# Designing a nanobody against a YlmC/YmxH family protein

The target is a YlmC/YmxH family sporulation protein from Eubacteriales.

Target sequence: MVRSSELKQMEVVDVTDGKRLGMIKDLEIDLKQGKIISIVVPAPGNFFSLLLKEKVIVIPWDKIVTIGEDVILVNTEGMHISPR

Starting nanobody, numbered sequentially along the chain: QVKLQESGGGLVQPGGSLRLSCASSVPIDSFLLLGWYRQAPGKQRELVAGIVGGDQTLYADSVKGRFTISRDDAKNTVFLQMNSLTTEDTAVYYCNALYSRRGSVYTYWGQGTQVTVSS

The predicted pose of the binder on its target:
């Protein structure tokens, strides 16, 4: 059993490159089905991202490999990542 | 301090095989991710194979059916068996381990071992 506030305290790591994506900022929920369909994380931060508007990345729930105690592992292989 | 040391790299002809080893200075049974990554010159580091949650395996599409990740917890060692090698497999191969506890994520990387596939 996990509360949404606990999920938002977890760090997301992308296993495709081993990089940390940051903390969950939000969840996307299909209210009709009562299911979480995506997690929302910050767009990757580096020097160049300071020159652009801050964006988020929406990662579908089915890209989650595992949920650990403090970390969520995602596999973005083949995923078209478009910061929003 | 956790140390990971890769070994087993080298020069091999196309179609050949290599077996990589990653020795850990600590027991490996508690890591959430044990993985092999590779980086070819001018390319970004990419996952090759991983063991998640102790027994779930992941493979990059480019290596499925040719590479096998395995572990020997008694020896604190992770292996990567690489078969049917092609020149596109030429890269430095890195061992990686990830552990989390009480809101902290710890990642450890080895120094890498060179794999060169050339005729």
């Amino acid at each position: 059993m996990v509360r949404s506030s606990e999920l938002k305290q977890m760090e997301v790591v992308d296993v495709t490159d081993g990089k940390r994506l940051g903390m969950i900022k939000d969840l996307e929920i299909d209210l009709k089905q009562g299911k979480i369909i995506s997690i929302v994380v910050p767009a990757p931060g580096n020097f160049f991202s300071l020159l652009l508007k801050e964006k988020v990345i929406v990662i579908p729930w089915d890209k989650i490999v595992t949920i650990g105690e403090d970390v969520i592992l995602v596999n973005t292989e083949g995923m078209h990542i478009s910061p929003r | 301090q956790v140390k990971l040391q890769e070994s087993g790299g080298g020069l091999v002809q196309p179609g050949g095989s290599l077996r990589l080893s990653c020795a850990s200075s600590v027991p490996i049974d508690s890591f959430l991710l044990l993985g092999w990554y590779r980086q070819a010159p001018g390319k970004q580091r990419e996952l090759v194979a991983g063991i998640v949650g102790g027994d779930q395996t992941l493979y990059a599409d480019s290596v499925k059916g040719r590479f096998t990740i395995s572990r020997d917890d008694a020896k604190n060692t992770v292996f990567l068996q690489m078969n049917s090698l092609t020149t596109e497999d030429t890269a430095v191969y890195y061992c990686n381990a990830l552990y989390s506890r009480r809101g902290s994520v710890y990642t450890y990387w080895g120094q890498g071992t060179q794999v060169t596939v050339s005729s």

All structures and binding effects described here are inferred by computation, and none has been measured.

## The CDR loops and the target's hydrophobic strands

The first candidate makes two swaps in the binder, Leu32Ile in CDR1 and Gly53Asn in CDR2. Leu32 rests against the target's Thr66 and Leu73, while Gly53 has no lasting partner. For this variant, predicted affinity rises. Ile32 lies against target Val71 and Leu73, Asn53 hydrogen-bonds to Thr66, and the binder's Leu33 now reaches target Val15. Either the adjusted packing or the new hydrogen bond could be responsible. Both swaps are carried forward.

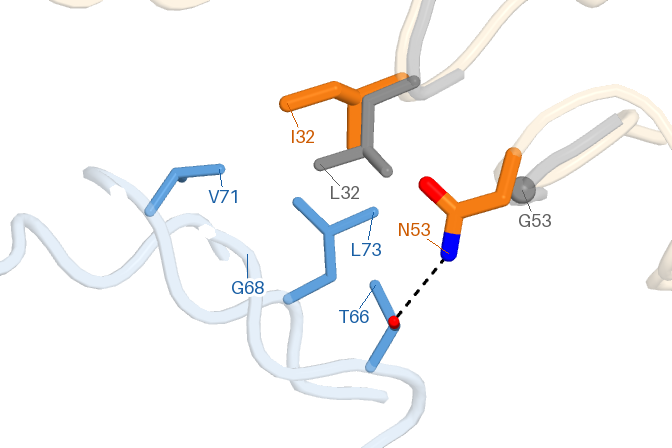
Leu32Ile and Gly53Asn near target Thr66, Val71 and Leu73, with old side chains gray, new ones orange and target residues blue. The close-ups each come from a single predicted structure, whose polar contacts are dashed; the text goes by what most predictions agree on, which may be fewer bonds.

Next, Leu33Arg replaces the leucine beside target Val15, and Tyr106Thr replaces a CDR3 residue that grazes target Arg20. The pair seems to diminish modelled affinity sharply. The binder cannot be placed reliably, so there are no new contacts to read. Putting a charge against a hydrophobic strand is a plausible cost, though the lost tyrosine may also matter.

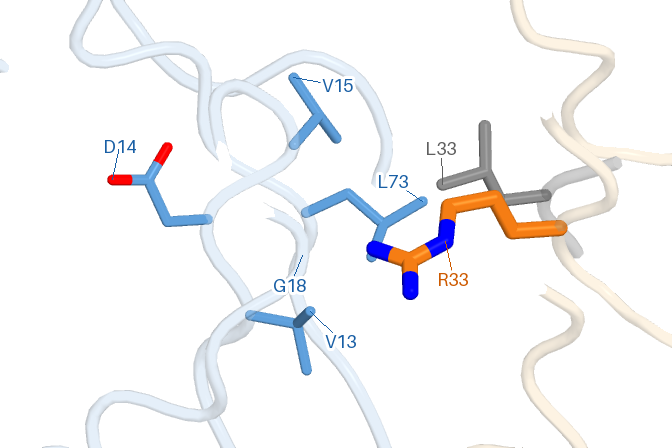
Leu33Arg near target Val13, Val15 and Leu73.

The next candidate combines Ile32Val, Leu98Ile, Arg101Lys and Val105Ala. Ile32 touches target Val71 and Leu73, Leu98 touches Val13 and Val71, and Arg101 brushes Asp70. Val105 lies against target Glu11, Arg20 and Val71, and its backbone hydrogen-bonds to Arg20. Introducing these swaps greatly lowers predicted affinity and leaves no dependable pose. Each is conservative, but trimming or reshaping several contacts around target Val71 at once may loosen the fit.

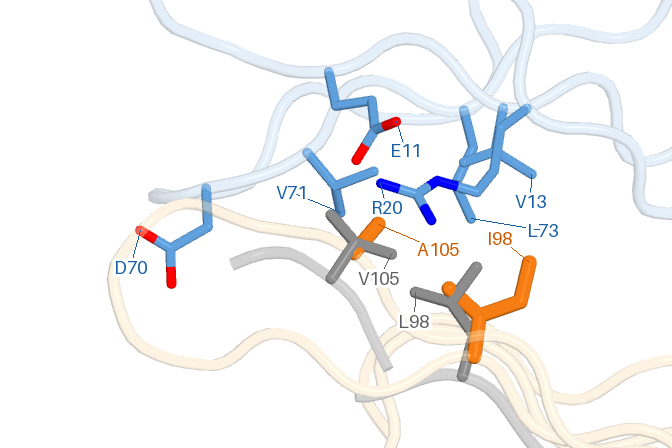
Val105Ala and Leu98Ile near target Val13, Arg20, Val71 and Leu73.

## CDR3 and the surface around target Asp70

Arg102Lys and Gly103Ala alter neighbours in CDR3. Arg102 only skims target Asp70, to which the backbone of Gly103 hydrogen-bonds. For this variant, computed affinity falls relative to the best design so far. Both new residues make backbone hydrogen bonds to Asp70. However, the binder's Ile32 trades target Leu73 for Thr66, and its Leu33 leaves Val15. The local contacts do not explain the decline.

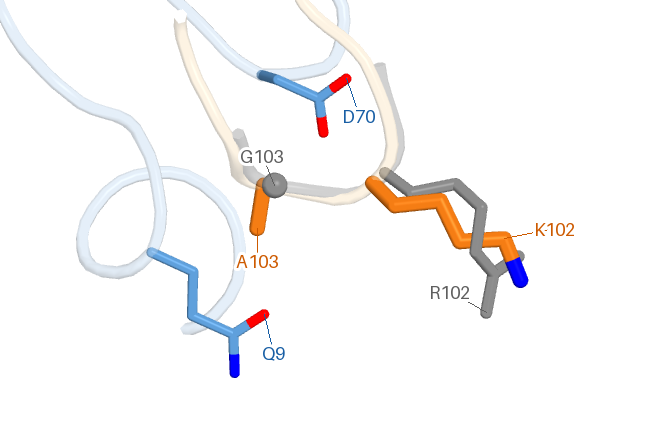
Gly103Ala and Arg102Lys near target Gln9 and Asp70.

Ile32Phe and Val105Lys change two binder residues that both touch target Val71, the former also meeting Leu73 and the latter Glu11 and Arg20. Together they seem to diminish predicted affinity severely, and no trustworthy complex emerges. The ring may be too bulky for its site, and the lysine would bring a positive charge close to target Arg20.

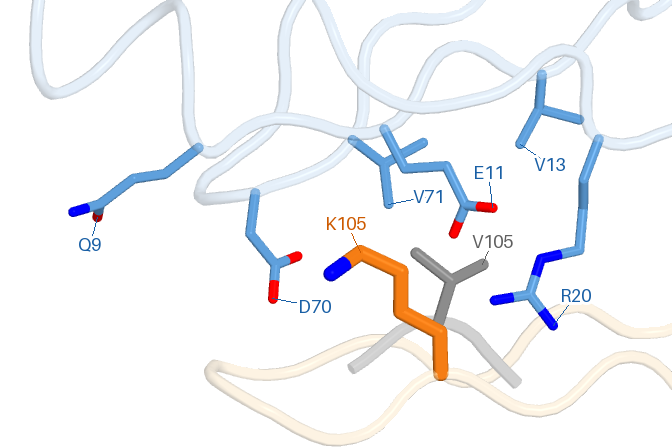
Val105Lys near target Glu11, Arg20 and Val71.

Another candidate carries Leu98Phe, Gly103Met and Val105Ala. The old residues provide packing with target Val13 and Val71, a backbone bond to Asp70, and contact with Glu11, Arg20 and Val71, respectively. Introducing the three greatly lowers modelled affinity. With the pose uncertain, crowding by the phenylalanine is only one possible cause.

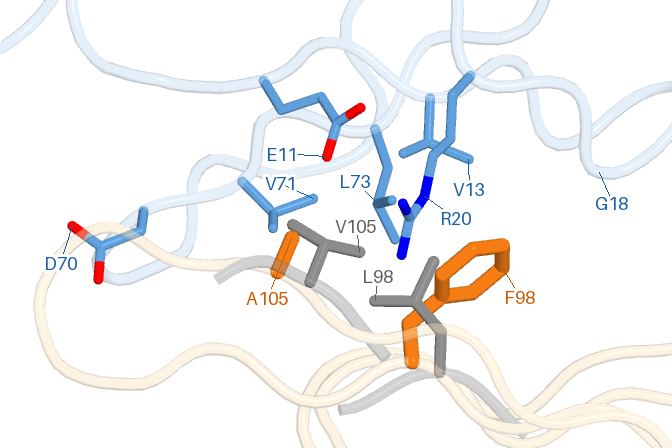
Val105Ala and Leu98Phe near target Val13, Arg20, Val71 and Leu73.

Ser100Tyr and Arg102Asn both face target Asp70, which Ser100 rests against and Arg102 merely brushes. For this variant, predicted affinity falls steeply, and the binder finds no convincing position. A large ring may not fit where the small serine approaches the target loop.

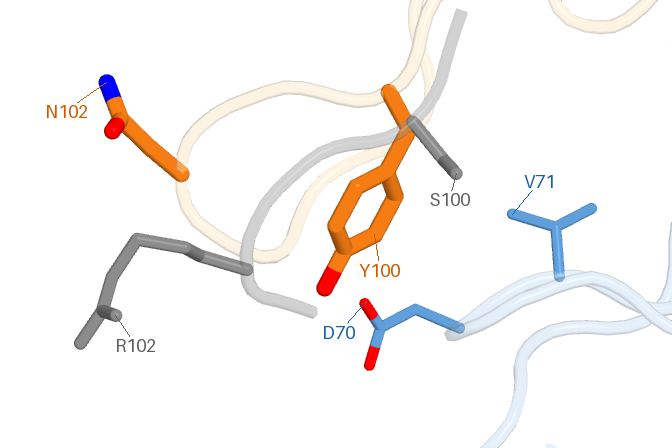
Ser100Tyr and Arg102Asn near target Asp70 and Val71.

Val52Asn, in CDR2, comes with Arg102Tyr and Gly103His. Val52 covers target Val65 and Thr66, Arg102 grazes Asp70, and Gly103 bonds to Asp70 through its backbone. The combination seems to diminish computed affinity greatly, again without a reliable pose. A polar amide is probably a poor partner for target Val65, although two new rings in CDR3 could also disturb the loop.

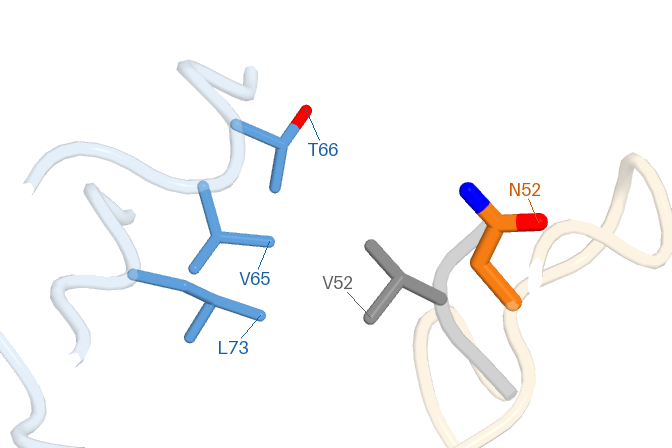
Val52Asn near target Val65, Thr66 and Leu73, with the variant laid onto the earlier design's pose.

## The surface around target Val13, Val15 and Arg20

Ser104Arg and Thr107Leu change loosely engaged CDR3 positions: Ser104 has no stable partner, and Thr107 just reaches target Arg20. Introducing them raises predicted affinity. Leu107 settles against Arg20, while Arg104 only skims target Asp70. The binder's Ile32 loses target Leu73, and its Leu33 loosens from Val15. An arginine's hydrocarbon stem offers a surface for packing, so the leucine may supply the gain, though it is not tested alone. Both swaps join the best design so far.

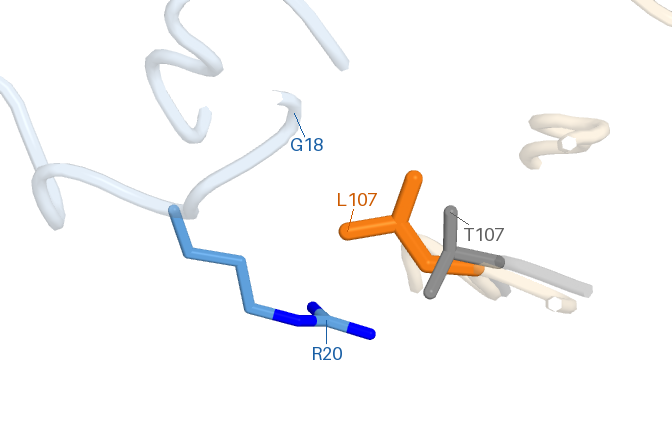
Thr107Leu near target Gly18 and Arg20.

The following candidate combines Ser30Ile, Leu33Met, Leu98Ile and Gly103Lys. Ser30 makes no steady contact, and Leu33 lightly touches target Val15 and Leu73. Leu98 meets target Val13 and Val71, and the Gly103 backbone bonds to Asp70. For this variant, modelled affinity rises, and all four swaps are kept.

Met33 now lies against target Val15 and Leu73, suggesting that a flexible, uncharged chain suits this spot. Ile30 stays unengaged, Ile98 makes only light contact, and Lys103 retains the backbone bond. Elsewhere, binder Ile32 gains target Thr66 and Leu107 gains Val13, while Ser100 gains Val71 but loses a hydrogen bond to Asp70. The credit cannot be divided, but Leu98Ile, earlier part of a losing set, is tolerable here.

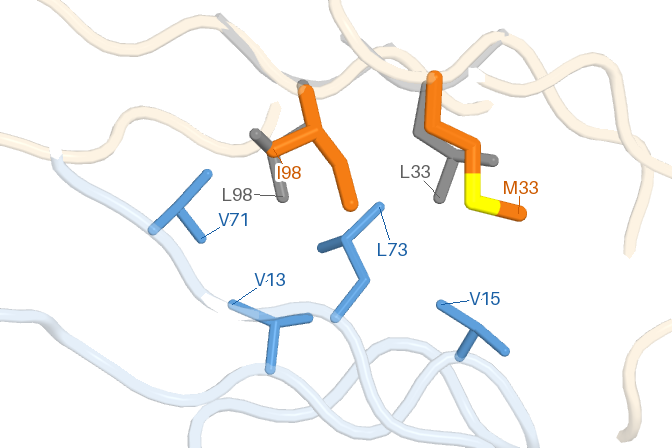
Leu98Ile and Leu33Met near target Val13, Val15, Val71 and Leu73.

Now Ser100Ala, Lys103Arg, Val105Arg and Leu107Pro are tried together. Ser100 touches target Asp70 and Val71, and the Lys103 backbone bonds to Asp70. Val105 meets target Glu11 and Val71 and bonds to Arg20, while Leu107 spans Val13 and Arg20. These swaps seem to diminish predicted affinity substantially.

Arg105 has no lasting contact, Arg103 loses the bond to target Asp70, and Pro107 loses Val13. Ala100 gains a backbone bond to Asp70, and binder Arg101 forms a salt bridge with target Glu69. These gains apparently cannot offset the lost anchoring, especially at position 105.

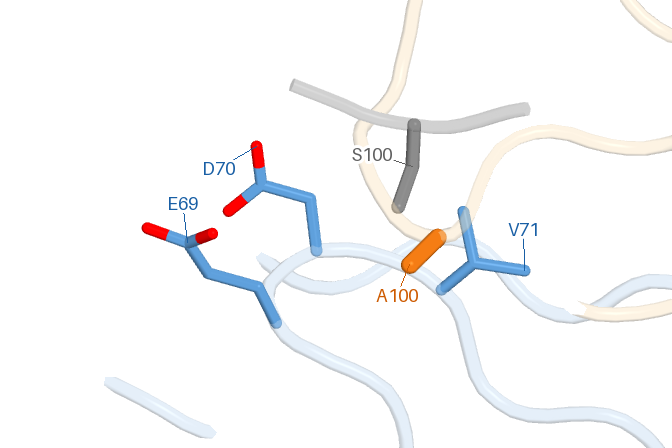
Ser100Ala near target Glu69, Asp70 and Val71.

## CDR1 and CDR2 beside target Thr66

Ile32Met and Arg102Tyr replace an isoleucine touching target Thr66 and Val71 and an arginine brushing Asp70. Introducing them lowers computed affinity. Met32 keeps both partners and adds target Leu73, while Tyr102 is as peripheral as its predecessor. The contacts offer no clear explanation, a reminder that touching more residues need not mean fitting better.

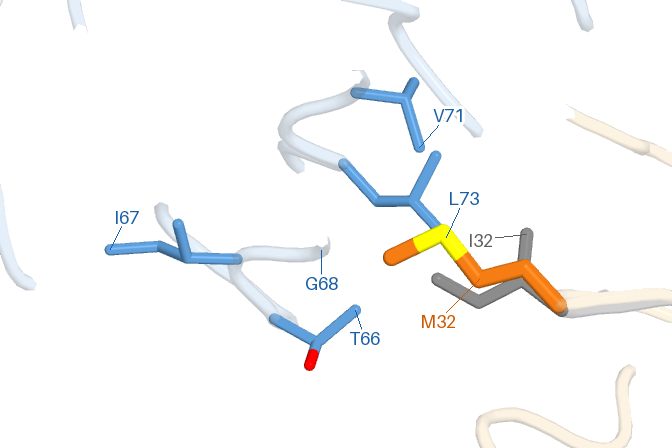
Ile32Met near target Thr66, Val71 and Leu73.

Asn53Asp is paired with Arg104Phe. Asn53 hydrogen-bonds to target Thr66, and Arg104 grazes Asp70. For this variant, predicted affinity stays about level, and the best design so far is unchanged. Asp53 preserves the bond and lies against Thr66, while Phe104 finds no steady partner. An amide or a carboxylate can evidently serve the target's hydroxyl group.

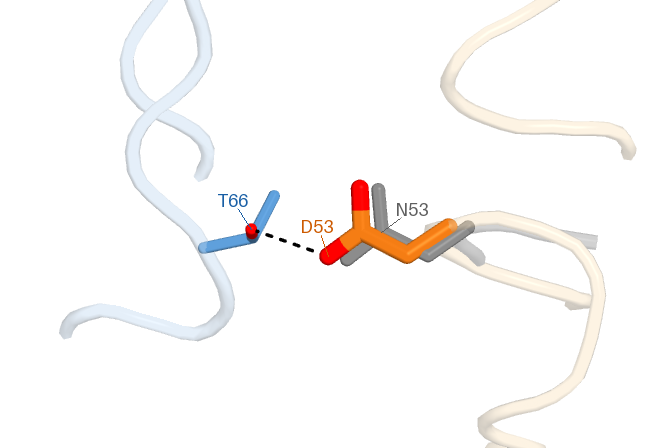
Asn53Asp beside target Thr66.

Asn53Gln comes with Arg102Pro, Arg104Ser and Val105Ser. Asn53 bonds to target Thr66, both arginines skim Asp70, and Val105 contacts Glu11, Val71 and Arg20. The set seems to diminish modelled affinity heavily. Yet Gln53 keeps its bond, and Ser105 adds one to target Glu11 while holding Arg20 and Val71. Pro102 and Ser104 make only faint contact, and binder Ser100 loses its packing with target Asp70. Proline may constrain the loop awkwardly, or a hydroxyl may suit position 105 poorly.

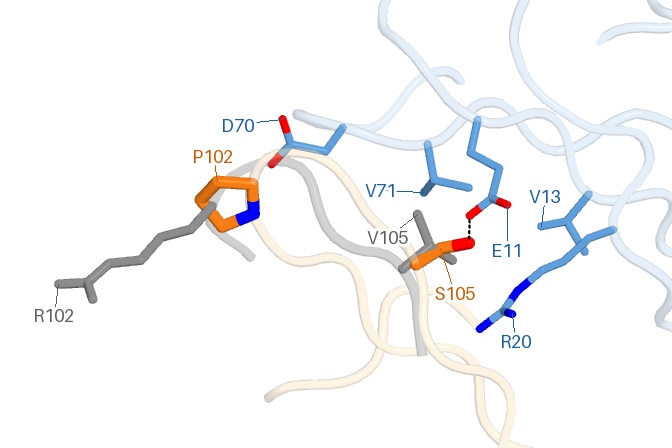
Val105Ser and Arg102Pro near target Glu11, Arg20, Asp70 and Val71.

## The target's 68–71 loop and the patch at Val65

Ser100Ala and Leu107Pro now appear by themselves. Ser100 contacts target Asp70 and Val71, and Leu107 covers Val13 and Arg20. Introducing the pair lowers predicted affinity. Ala100 keeps both partners, but Pro107 loses target Val13 and binder Ile32 loses Thr66, which may outweigh new contacts from binder Lys103 to target Met10 and Glu69. The drop is smaller than when Lys103Arg and Val105Arg accompanied these swaps, so at least one of those arginines appears harmful.

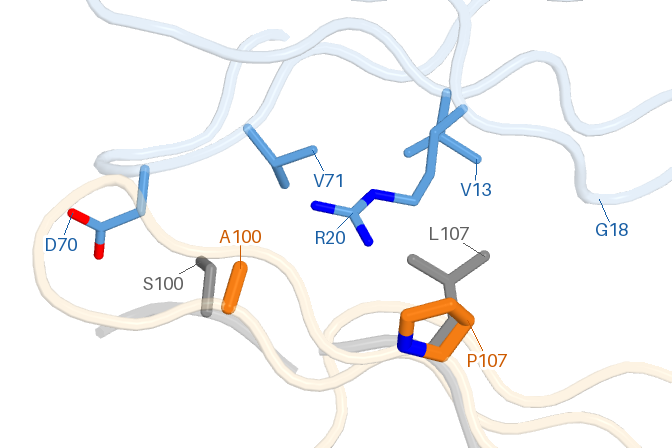
Ser100Ala and Leu107Pro near target Val13, Arg20, Asp70 and Val71.

Leu58Val shortens a CDR2 residue in light contact with target Val15 and Val65, and Ser100Tyr replaces the serine against Asp70 and Val71. For this variant, computed affinity falls sharply, with no credible pose. Both candidates carrying Tyr100 behave this way, which casts suspicion on the ring without isolating it.

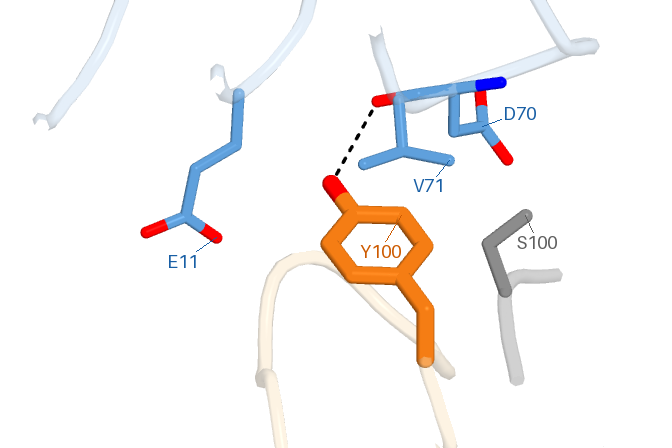
Ser100Tyr near target Glu11, Asp70 and Val71.

Leu58Phe is tried with Arg101Ile. Leu58 brushes target Val15 and Val65, and the Arg101 backbone hydrogen-bonds to Asp70. The swaps seem to diminish predicted affinity. Phe58 leans on target Val15, but Ile101 loses the backbone bond, and binder Val52 loses target Thr66. Those losses probably outweigh the ring's contribution.

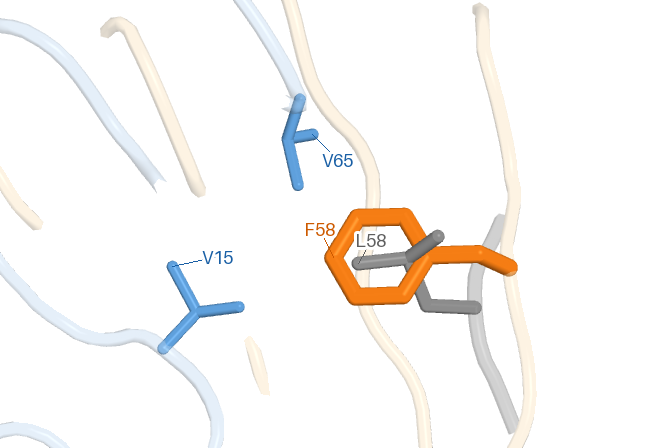
Leu58Phe near target Val15 and Val65.

Ser100Glu, Arg102Gly and Val105Ala all lie in CDR3. Ser100 touches target Asp70 and Val71, Arg102 grazes Asp70, and Val105 meets Glu11 and Val71 while bonding to Arg20. Introducing these swaps raises modelled affinity, and they are kept.

Glu100 stretches along target residues 68–71 and hydrogen-bonds to the backbone of Glu69, Asp70 and Val71. A carboxylate can accept bonds from backbone NH groups, which may outweigh repulsion from the Asp70 side chain. Through their own backbones, Gly102 bonds to target Asp70 and Ala105 to Glu11 and Arg20. Binder Lys103 gains a salt bridge with target Glu6 and contact with Met10, and Ile32 regains Leu73. Smaller residues may let CDR3 settle closer, but Val105Ala also occurred in two losing sets, so its value probably depends on its neighbours.

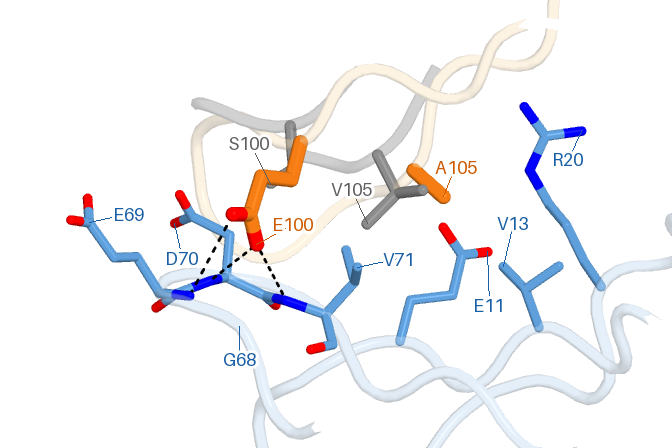
Ser100Glu and Val105Ala near target Glu11, Arg20, Glu69, Asp70 and Val71.

## What this target wants from a binder

That candidate is the best overall. It is predicted to bind far better than the starting nanobody, with a confidently modelled interface.

Final sequence: QVKLQESGGGLVQPGGSLRLSCASSVPIDIFIMLGWYRQAPGKQRELVAGIVNGDQTLYADSVKGRFTISRDDAKNTVFLQMNSLTTEDTAVYYCNAIYERGKRAYLYWGQGTQVTVSS

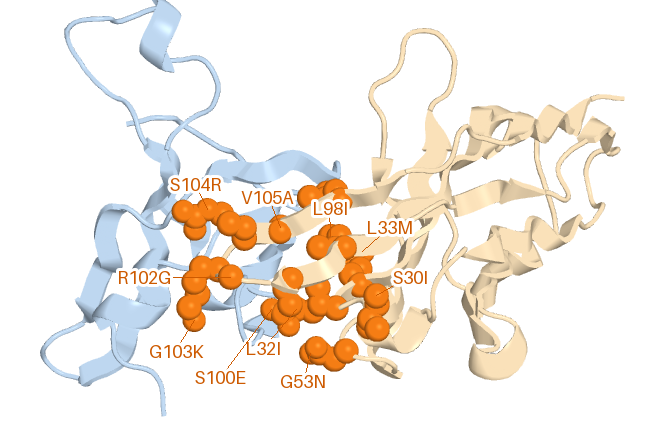
The final complex, with the target pale blue, the binder pale orange and side chains that differ from the start as orange spheres.

The predictions favor aliphatic side chains over the target's strands. Binder Ile32 covers target Thr66, Val71 and Leu73, Met33 covers Val15 and Leu73, Val52 and Leu58 meet Val65, and Leu107 spans Val13, Gly18 and Arg20. At binder position 53, asparagine or aspartate supplies a hydrogen bond to target Thr66. The framework's Tyr37, Arg45 and Leu47 bond to the backbone of target residues 15–17 in both the starting and final designs, though they were never varied.

In CDR3, the predictions favor Glu100 against the backbone of the target's 68–71 loop, together with small residues at 102 and 105 whose backbones bond to target Asp70, Glu11 and Arg20. Binder Lys103 reaches target Glu6, and Arg104 bonds to the Gln9 backbone while contacting Glu11 and Met23.

They disfavor aromatic rings at binder positions 32, 98 and 100, arginine at 33, asparagine at 52, long positive side chains at 105, and proline at 102 or 107. Every swap was tested alongside others, so these preferences are best treated as combinations that fit this surface rather than as independent rules.